# Mutational analysis of a nanobody designed against a DUF2867 protein

The target was a DUF2867 domain-containing protein from Cyclobacteriaceae, and the sequence used may represent a single domain. The site comprised a surface of β-strands, where leucines lie among charged residues, and a loop near the N-terminus.

Target sequence: MESGNEIREVMRFPFQGSREAVQAKLWRIGGESGWYFLTGLWKFRGLIDGMFGGVGFRQGRPHPKRLKVGDSLDFWRVREVDEKSGRLLLEAEMKLPGKVLLEWSLDADQLRQTITFLPKNKWGKAYWHLVLPIHKLIFWGMGRAIAKG

The binder was a 126-residue nanobody (VHH) with three binding loops, CDR1, CDR2 and CDR3.

Starting sequence: EVQLVESGGGLVQAGDSLRLSCTASGRSILRYTVAWFRQAPGKEREFVSVIRPLSDNTDYADSVRGRFSISADSAKNTVYLQMNSLKPEDTAVYYCAVGPLRNTRDVRPPSRYSHWGQGTQVTVSS

The two are predicted to dock like this:
């Protein structure tokens, strides 16, 4: 198997609301609720993806509050959901020079948010490092907003 | 906790085909490197094939390359091993295993894998 480097970014946000309020906010992500921070940039990124033949024009979610494996959340697909532990795993379904997973987990006192990027090749790796500052801002703002409940 | 259940084993004749399934529960296979191993009586576990379902990267042991094909269906949380042109030498218990998604250069040692299924018997008669 060809050796490849995944790039993982983990952020932790102490709860500023109850655990239950934070989980409820996480479970409403996407669709009409948006992505809680810079939603216009999320929509613009989806528009760009759609112009290049991706799924980026897809909007919405099947249910406003419930999550099932296989559901689409805008240009993301639900791959794992566990209400008891507060875990949610999404796979990006947009055209990228690699693969992206976005995950949340509710620990005892904090929201853990993990972005995993598996580059297709060295150019995908370069792409990810180039866009890294803006990605960090977007995901930081999103995680902070979710943790507020 | 991830749990793995293999199925699809059986008794076949040389030259036949058989498809094994490994269904995961508890966690998505997209989080893992997923491999098939096999163990014949009196022998150590032998690497057969590996897939990273997230990227669809695959590799095979030389003894099965060209005859076996590994694939994944993340919607069903299942990894498949299609075994064609089976030989009596392929007779073994086949195990599904998962290890870290993080790439290492050597994914063939069994020690790289943290969770294992119960195994499914494949017997190829001449």
């Amino acid at each position: 198997m060809e050796s490849g480097n995944e790039i993982r970014e983990v952020m932790r946000f102490p709860f500023q609301g109850s655990r239950e309020a934070v989980q409820a906010k996480l479970w409403r992500i996407g669709g009409e609720s948006g992505w809680y921070f810079l939603t216009g940039l999320w929509k613009f990124r989806g528009l760009i993806d759609g112009m290049f033949g991706g799924v980026g024009f897809r909007q919405g979610r099947p249910h406003p509050k419930r999550l099932k494996v296989g559901d689409s959340l805008d240009f993301w697909r639900v791959r794992e959901v566990d209400e008891k532990s507060g875990r949610l795993l999404l796979e990006a379904e947009m055209k990228l020079p690699g693969k992206v997973l976005l995950e949340w987990s509710l620990d005892a006192d904090q929201l853990r948010q993990t972005i995993t990027f598996l580059p297709k090749n060295k150019w995908g790796k370069a792409y990810w490092h180039l866009v890294l500052p803006i990605h960090k801002l977007i995901f930081w703002g999103m995680g902070r907003a979710i943790a507020k409940g | 906790e991830v749990q793995l259940v293999e199925s699809g084993g059986g008794l076949v004749q040389a030259g036949d085909s058989l498809r094994l399934s490994c269904t995961a529960s508890g966690r998505s296979i997209l989080r893992y490197t997923v491999a098939w191993f096999r163990q014949a009586p009196g022998k150590e576990r032998e690497f057969v094939s590996v897939i990273r379902p997230l990227s669809d990267n695959t590799d095979y042991a030389d003894s099965v390359r060209g005859r076996f094909s590994i694939s994944a269906d993340s919607a069903k949380n299942t990894v498949y091993l299609q075994m064609n042109s089976l030989k009596p030498e392929d007779t073994a218990v086949y195990y599904c295993a998962v290890g870290p998604l993080r790439n290492t250069r050597d994914v063939r040692p069994p020690s790289r894998y943290s969770h294992w299924g119960q195994g499914t018997q494949v017997t190829v008669s001449s």

Residues are numbered sequentially along each chain, not by an antibody scheme. All structures and binding outcomes came from prediction, and none was measured. Each step was built on and compared with the baseline, the best design up to that point.

Step 1. R105S replaced a CDR3 arginine that only grazed target S3. In silico, the variant's affinity was on par with the baseline, and the starting design was retained. The serine made no lasting contact with the target, and the arginine had probably contributed little.

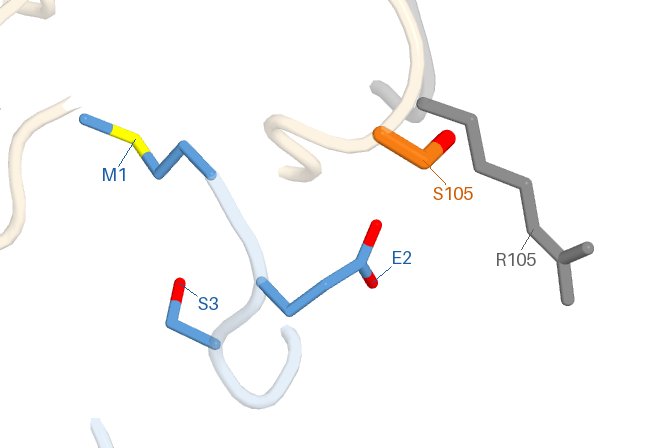
R105S near target M1, E2 and S3, with the old side chain in gray, the new one in orange and target residues in blue. The close-ups each come from a single predicted structure, whose polar contacts are dashed; the text follows the consensus of the predictions, so the two can differ.

Step 2. L30D put an aspartate in place of a CDR1 leucine that lay against target R79 and E91. With this mutation, the binder was predicted to rank far below the baseline. No reliable binding pose emerged. The leucine probably covered the nonpolar stems of those two charged side chains, a role poorly suited to a short carboxylate.

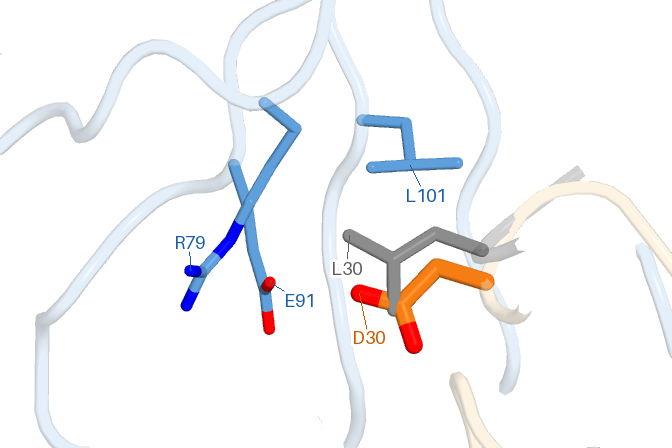
L30D with target R79, E91 and L101.

Step 3. L30Y and L54Y exchanged two leucines for tyrosines. Binder L30 had rested on target R79 and E91, and L54, in CDR2, on target K99, L101 and L118. When both were applied, contact with the target was expected to weaken sharply. The complex could not be modelled with confidence. The larger rings may have fitted poorly against the strands, although either mutation could have been responsible.

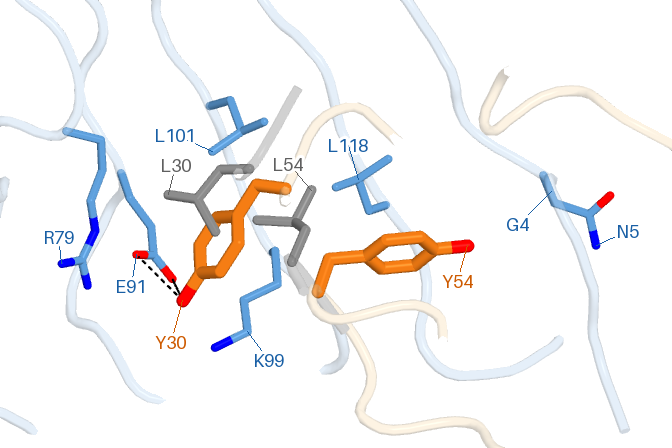
L30Y and L54Y with target residues including R79, E91, K99, L101 and L118.

Step 4. G26E altered a CDR1 glycine that lightly touched target E80 and R87, while R52F altered a CDR2 arginine that leaned on target L118. The variant's computed affinity declined relative to the baseline, and its placement on the target was uncertain. Repulsion from target E80, lost glycine flexibility or a poorly fitting ring could each have contributed, but the two mutations were not separated.

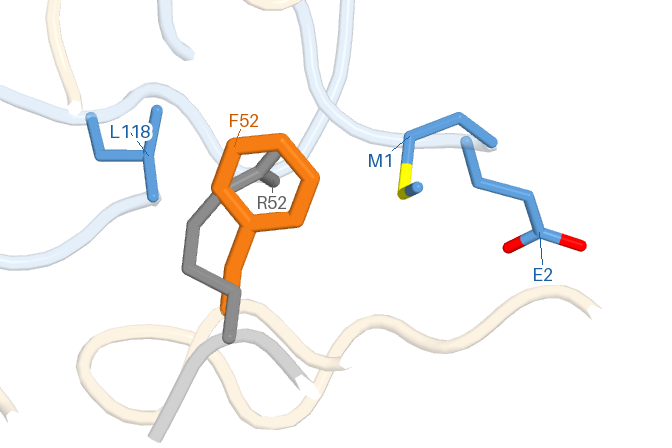
R52F with target M1, E2 and L118.

Step 5. R31L in CDR1 was paired with R105K in CDR3. Binder R31 had formed salt bridges with target E80 and E103 while lying close to the positively charged target R87, and binder R105 had grazed target S3. With these mutations, the binder ranked above the baseline in predicted binding, and both were carried forward. L31 settled against target L89, whereas K105 had no stable partner. In this new baseline, binder R27 made the salt bridges to E80 and E103. The interface thus appeared to gain a hydrophobic contact while keeping its charge pairing, although the benefit could not be assigned to R31L alone.

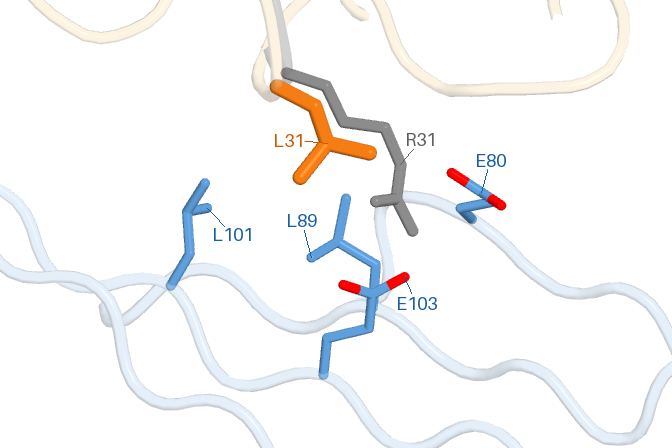
R31L with target E80, L89, L101 and E103.

Step 6. R27E was combined with L101V. Binder R27, in CDR1, had lain against target E80 and R87 and paired with E80 and E103, and binder L101, in CDR3, had rested on target E6. With both applied, modelled binding weakened greatly, and no dependable pose was found. Placing a negative charge beside two target glutamates was a plausible cause, but this step did not exclude an effect of the valine.

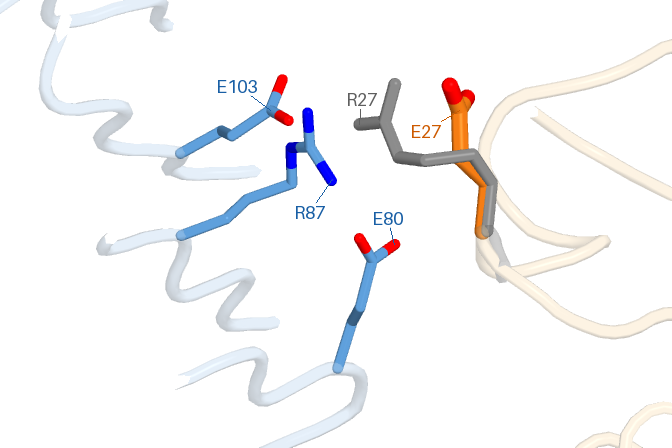
R27E with target E80, R87 and E103, the variant superimposed on the earlier design's pose.

Step 7. L101M substituted methionine for the binder leucine that rested on target E6. Predicted affinity was about level with the baseline, so the leucine stayed. Methionine kept the E6 contact. Elsewhere, binder R52 gained a hydrogen bond to the target G4 backbone and binder T104 gained hydrogen bonds to target E2, while binder N103 lost its contact with G4. Either nonpolar side chain seemed adequate, and the added bonds brought no evident net benefit.

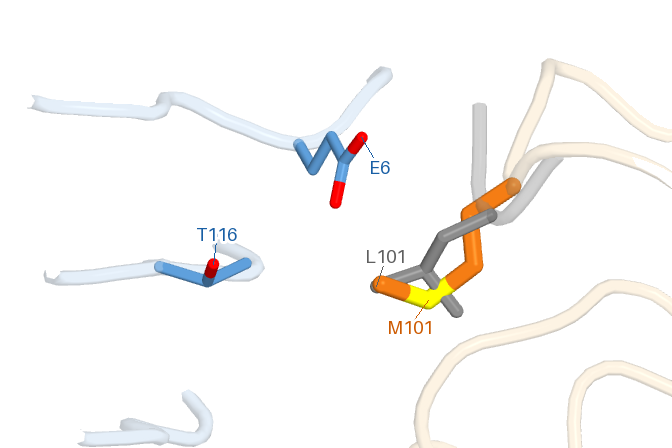
Binder L101M with target E6 and T116.

Step 8. L30A shortened the CDR1 leucine, which in this baseline lay against target R79. The resulting binder was predicted to rank below the baseline. Alanine no longer reached R79 and only brushed target L101, suggesting that the position needed nonpolar bulk as well as a lack of charge.

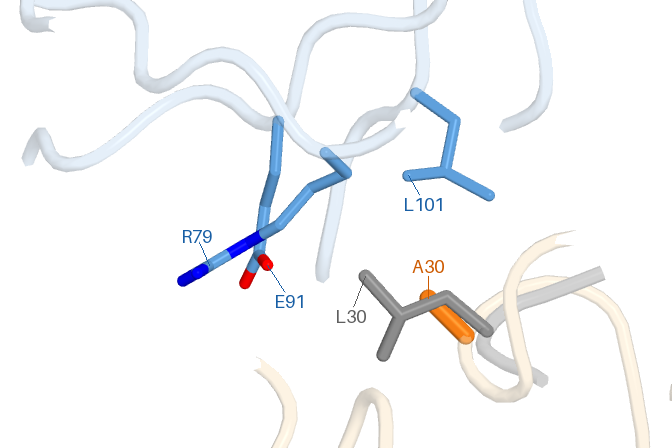
L30A with target R79, E91 and L101.

Step 9. R112E reversed the charge of a CDR3 residue that had no persistent contact with the target. When it was applied, binding was expected to strengthen, and the variant became the baseline. E112 made no steady contact either. However, binder R52 gained hydrogen bonds to target S3 and the G4 backbone, and binder L101 formed a backbone-to-backbone hydrogen bond with target E6, while binder N103 lost its contact with G4. The effect was presumably indirect, perhaps through loop conformation or overall charge.

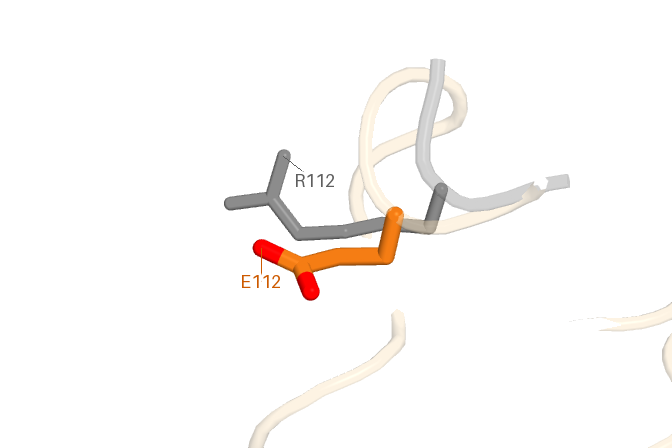
R112E, with no target residue near enough to be drawn.

Step 10. N57I replaced a CDR2 asparagine that was hydrogen-bonded to target S3. In silico, affinity fell steeply relative to the baseline. Isoleucine made only marginal contact with S3, and its side chain cannot form hydrogen bonds. The lost bond probably contributed, though it may not explain so large a decline.

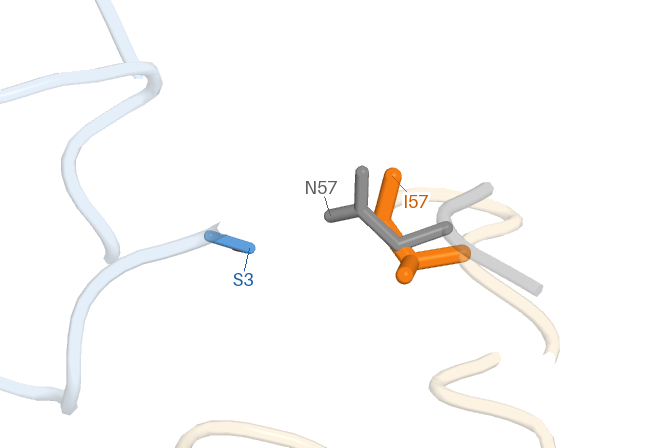
N57I with target S3.

Step 11. R27E was tested alone, changing the arginine that bridged target E80 and E103 and lay against R87. The variant ranked far below the baseline in predicted binding. It adopted a different pose, in which E27 had no stable target contact. The charge reversal was therefore sufficient for a large loss without L101V, most likely because it turned attraction to the two glutamates into repulsion.

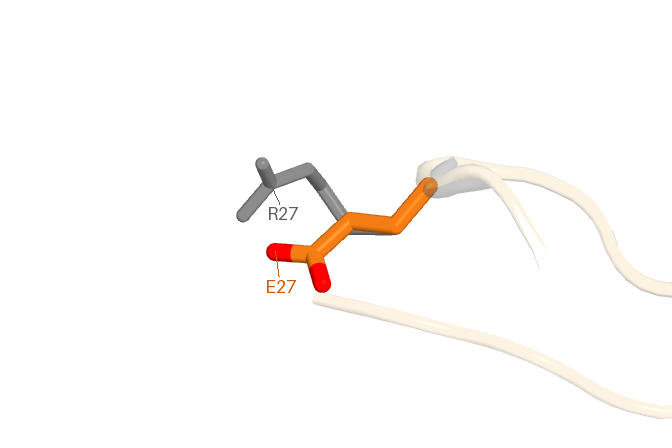
R27E, with the old binder superimposed on the new pose and no target residue close enough to be drawn.

Step 12. R27N placed a neutral amide at the same position, where arginine had paired with target E80 and E103. With this mutation, contact with the target was predicted to weaken markedly. N27 hydrogen-bonded to target R87, and the backbone of binder L101 gained a hydrogen bond to target E6, but the salt bridges were gone. Since neutral and acidic replacements both fared poorly, the long, positive side chain itself appeared to matter.

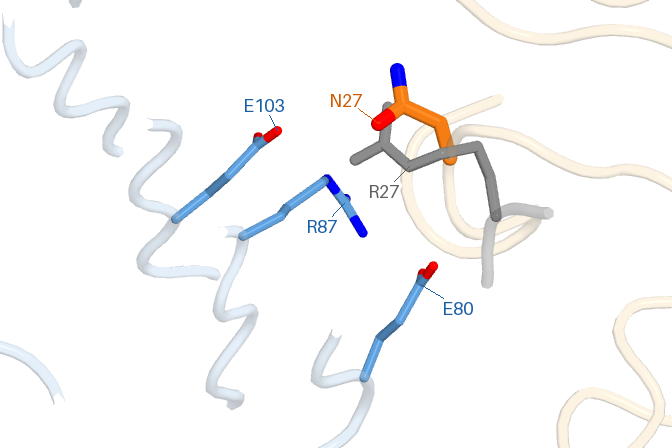
R27N with target E80, R87 and E103.

Step 13. L54R introduced arginine where the CDR2 leucine sat among target E91, K99, L101 and L118. Computed affinity dropped far below that of the baseline, and no convincing pose was obtained. A long, charged side chain was probably ill suited to a patch containing two leucines and a lysine, despite the nearby glutamate.

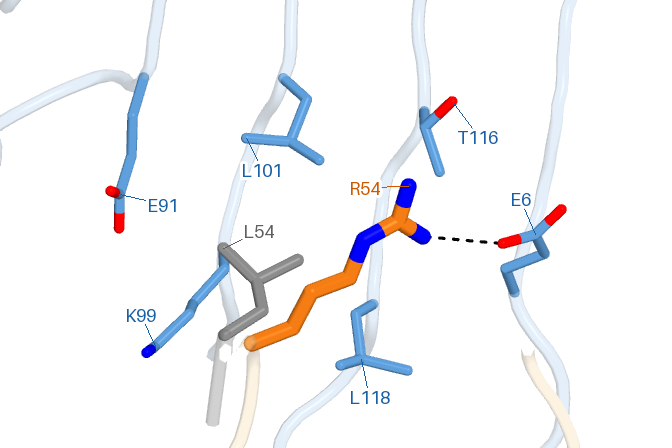
L54R with target E6, E91, K99, L101, T116 and L118.

Step 14. R52Q changed the CDR2 arginine that hydrogen-bonded to target S3 and the G4 backbone and leaned on target L118. With glutamine, the binder was predicted to rank above the baseline, and the mutation was carried forward. Q52 only skimmed G4 and L118, so the contacts did not explain the gain. One possibility was that partly burying the arginine's charge had cost more than its bonds returned.

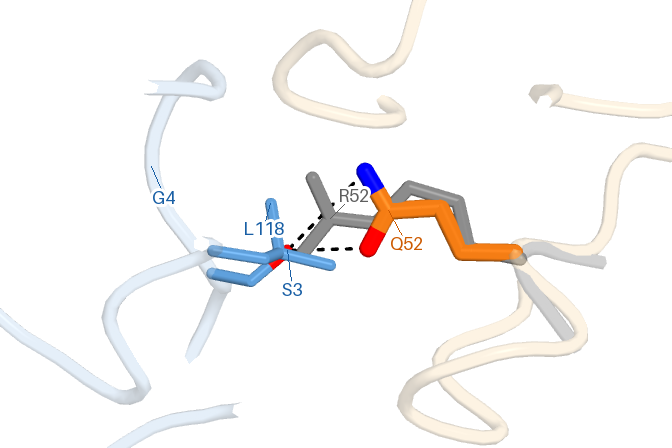
R52Q with target S3, G4 and L118.

Step 15. L30D was applied to the updated baseline, again replacing the leucine that rested on target R79. Modelled binding weakened severely. This time a pose was obtained, in which D30 formed a salt bridge with R79 but also lay near the negatively charged target E91. Binder L101 gained a contact with target L118. The new ion pair apparently could not offset the lost nonpolar packing and the repulsion from E91.

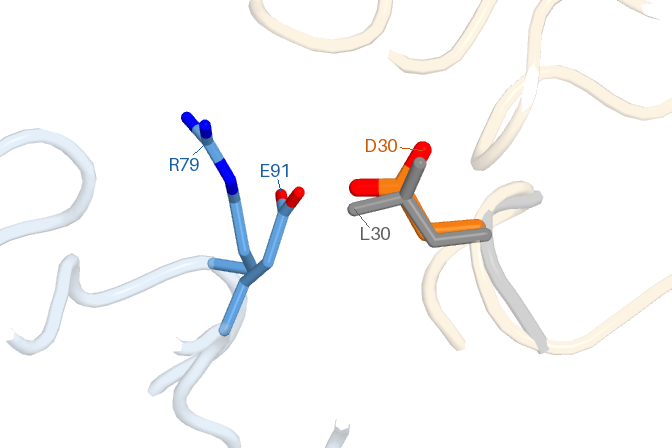
L30D with target R79 and E91.

Step 16. S28W substituted tryptophan for a CDR1 serine whose backbone hydrogen-bonded to target E80. The variant's predicted affinity declined greatly, and it could not be placed reliably on the target. A backbone bond does not require serine, but it does require a close approach, which the bulky indole ring may have prevented.

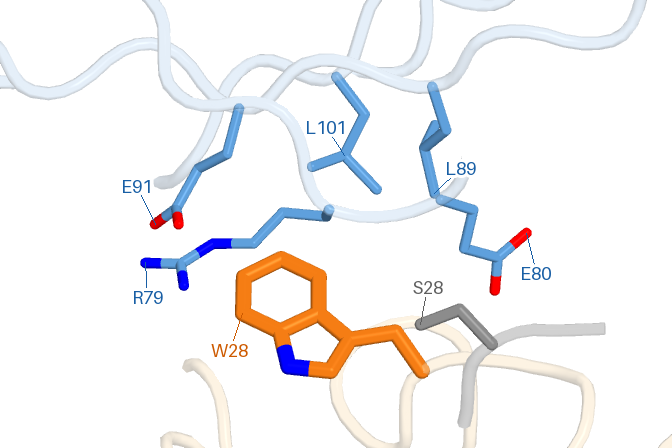
S28W with target R79, E80, L89, E91 and L101.

Step 17. K105P replaced a CDR3 lysine that had no steady partner on the target. With proline, the binder ranked below the baseline in predicted binding, and lysine was retained. P105 also lacked a stable contact. Binder N103 gained packing against target N5 but lost its backbone hydrogen bond to that residue, and the backbone bond between binder L101 and target E6 disappeared. Because serine had been tolerated here earlier, the likely cause was proline's restriction of the loop backbone.

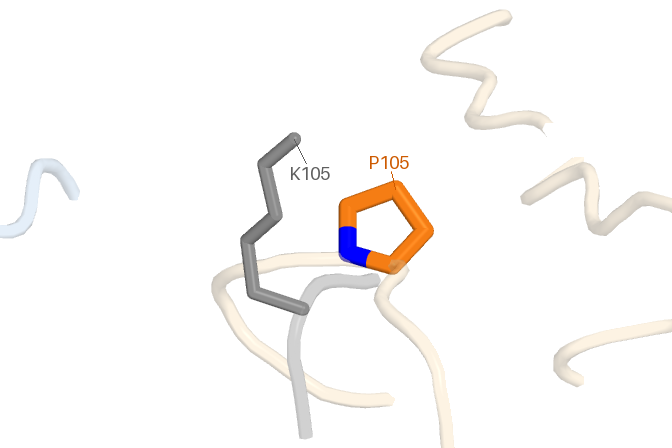
K105P, with the old binder overlaid on the new pose and no target residue within drawing range.

The best design overall was that of step 14, carrying R31L, R52Q, R105K and R112E. Its predicted binding ranked far above that of the starting design, and its interface was modelled with moderate confidence.

Final sequence: EVQLVESGGGLVQAGDSLRLSCTASGRSILLYTVAWFRQAPGKEREFVSVIQPLSDNTDYADSVRGRFSISADSAKNTVYLQMNSLKPEDTAVYYCAVGPLRNTKDVRPPSEYSHWGQGTQVTVSS

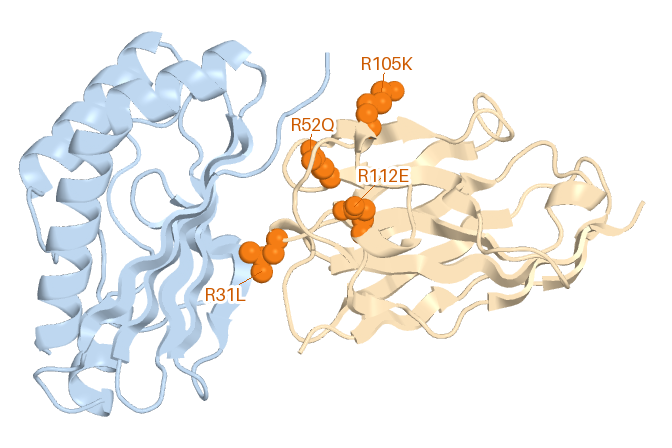
The final complex, with the target in pale blue, the binder in pale orange and side chains that differ from the start as orange spheres.

Taken together, the predictions favored a binder that held the target's strands through CDR1 and CDR2. Binder position 27 called for a long, positive side chain, with arginine reaching target E80 and E103 despite the neighboring R87. Leucines at binder positions 30, 31 and 54 supplied the packing: L30 on target R79, L31 on target L89, and L54 among target E91, K99, L101 and L118. Small residues seemed to suit binder positions 26 and 28, whose backbones bonded to target R87 and E80, respectively. The evidence at positions 26 and 31 came only from paired mutations.

At the target's N-terminal loop, the favored design used binder residues 101 to 103 to engage target S3, N5 and E6, largely through hydrogen bonds involving the backbone. Leucine and methionine served about equally at binder position 101. Neutral amides were preferred at binder positions 52 and 57, and glutamate was preferred to arginine at 112, away from direct contact.

The predictions disfavored removing the binder's positive charge at 27, shortening the leucine at 30, and placing aspartate at 30 or arginine at 54. They also disfavored tryptophan at 28, tyrosines at 30 and 54 together, isoleucine at 57 and proline at 105. On this surface, a new salt bridge or hydrogen bond did not by itself improve predicted binding, and the favored designs all kept the existing leucine packing and an arginine paired with target E80 and E103.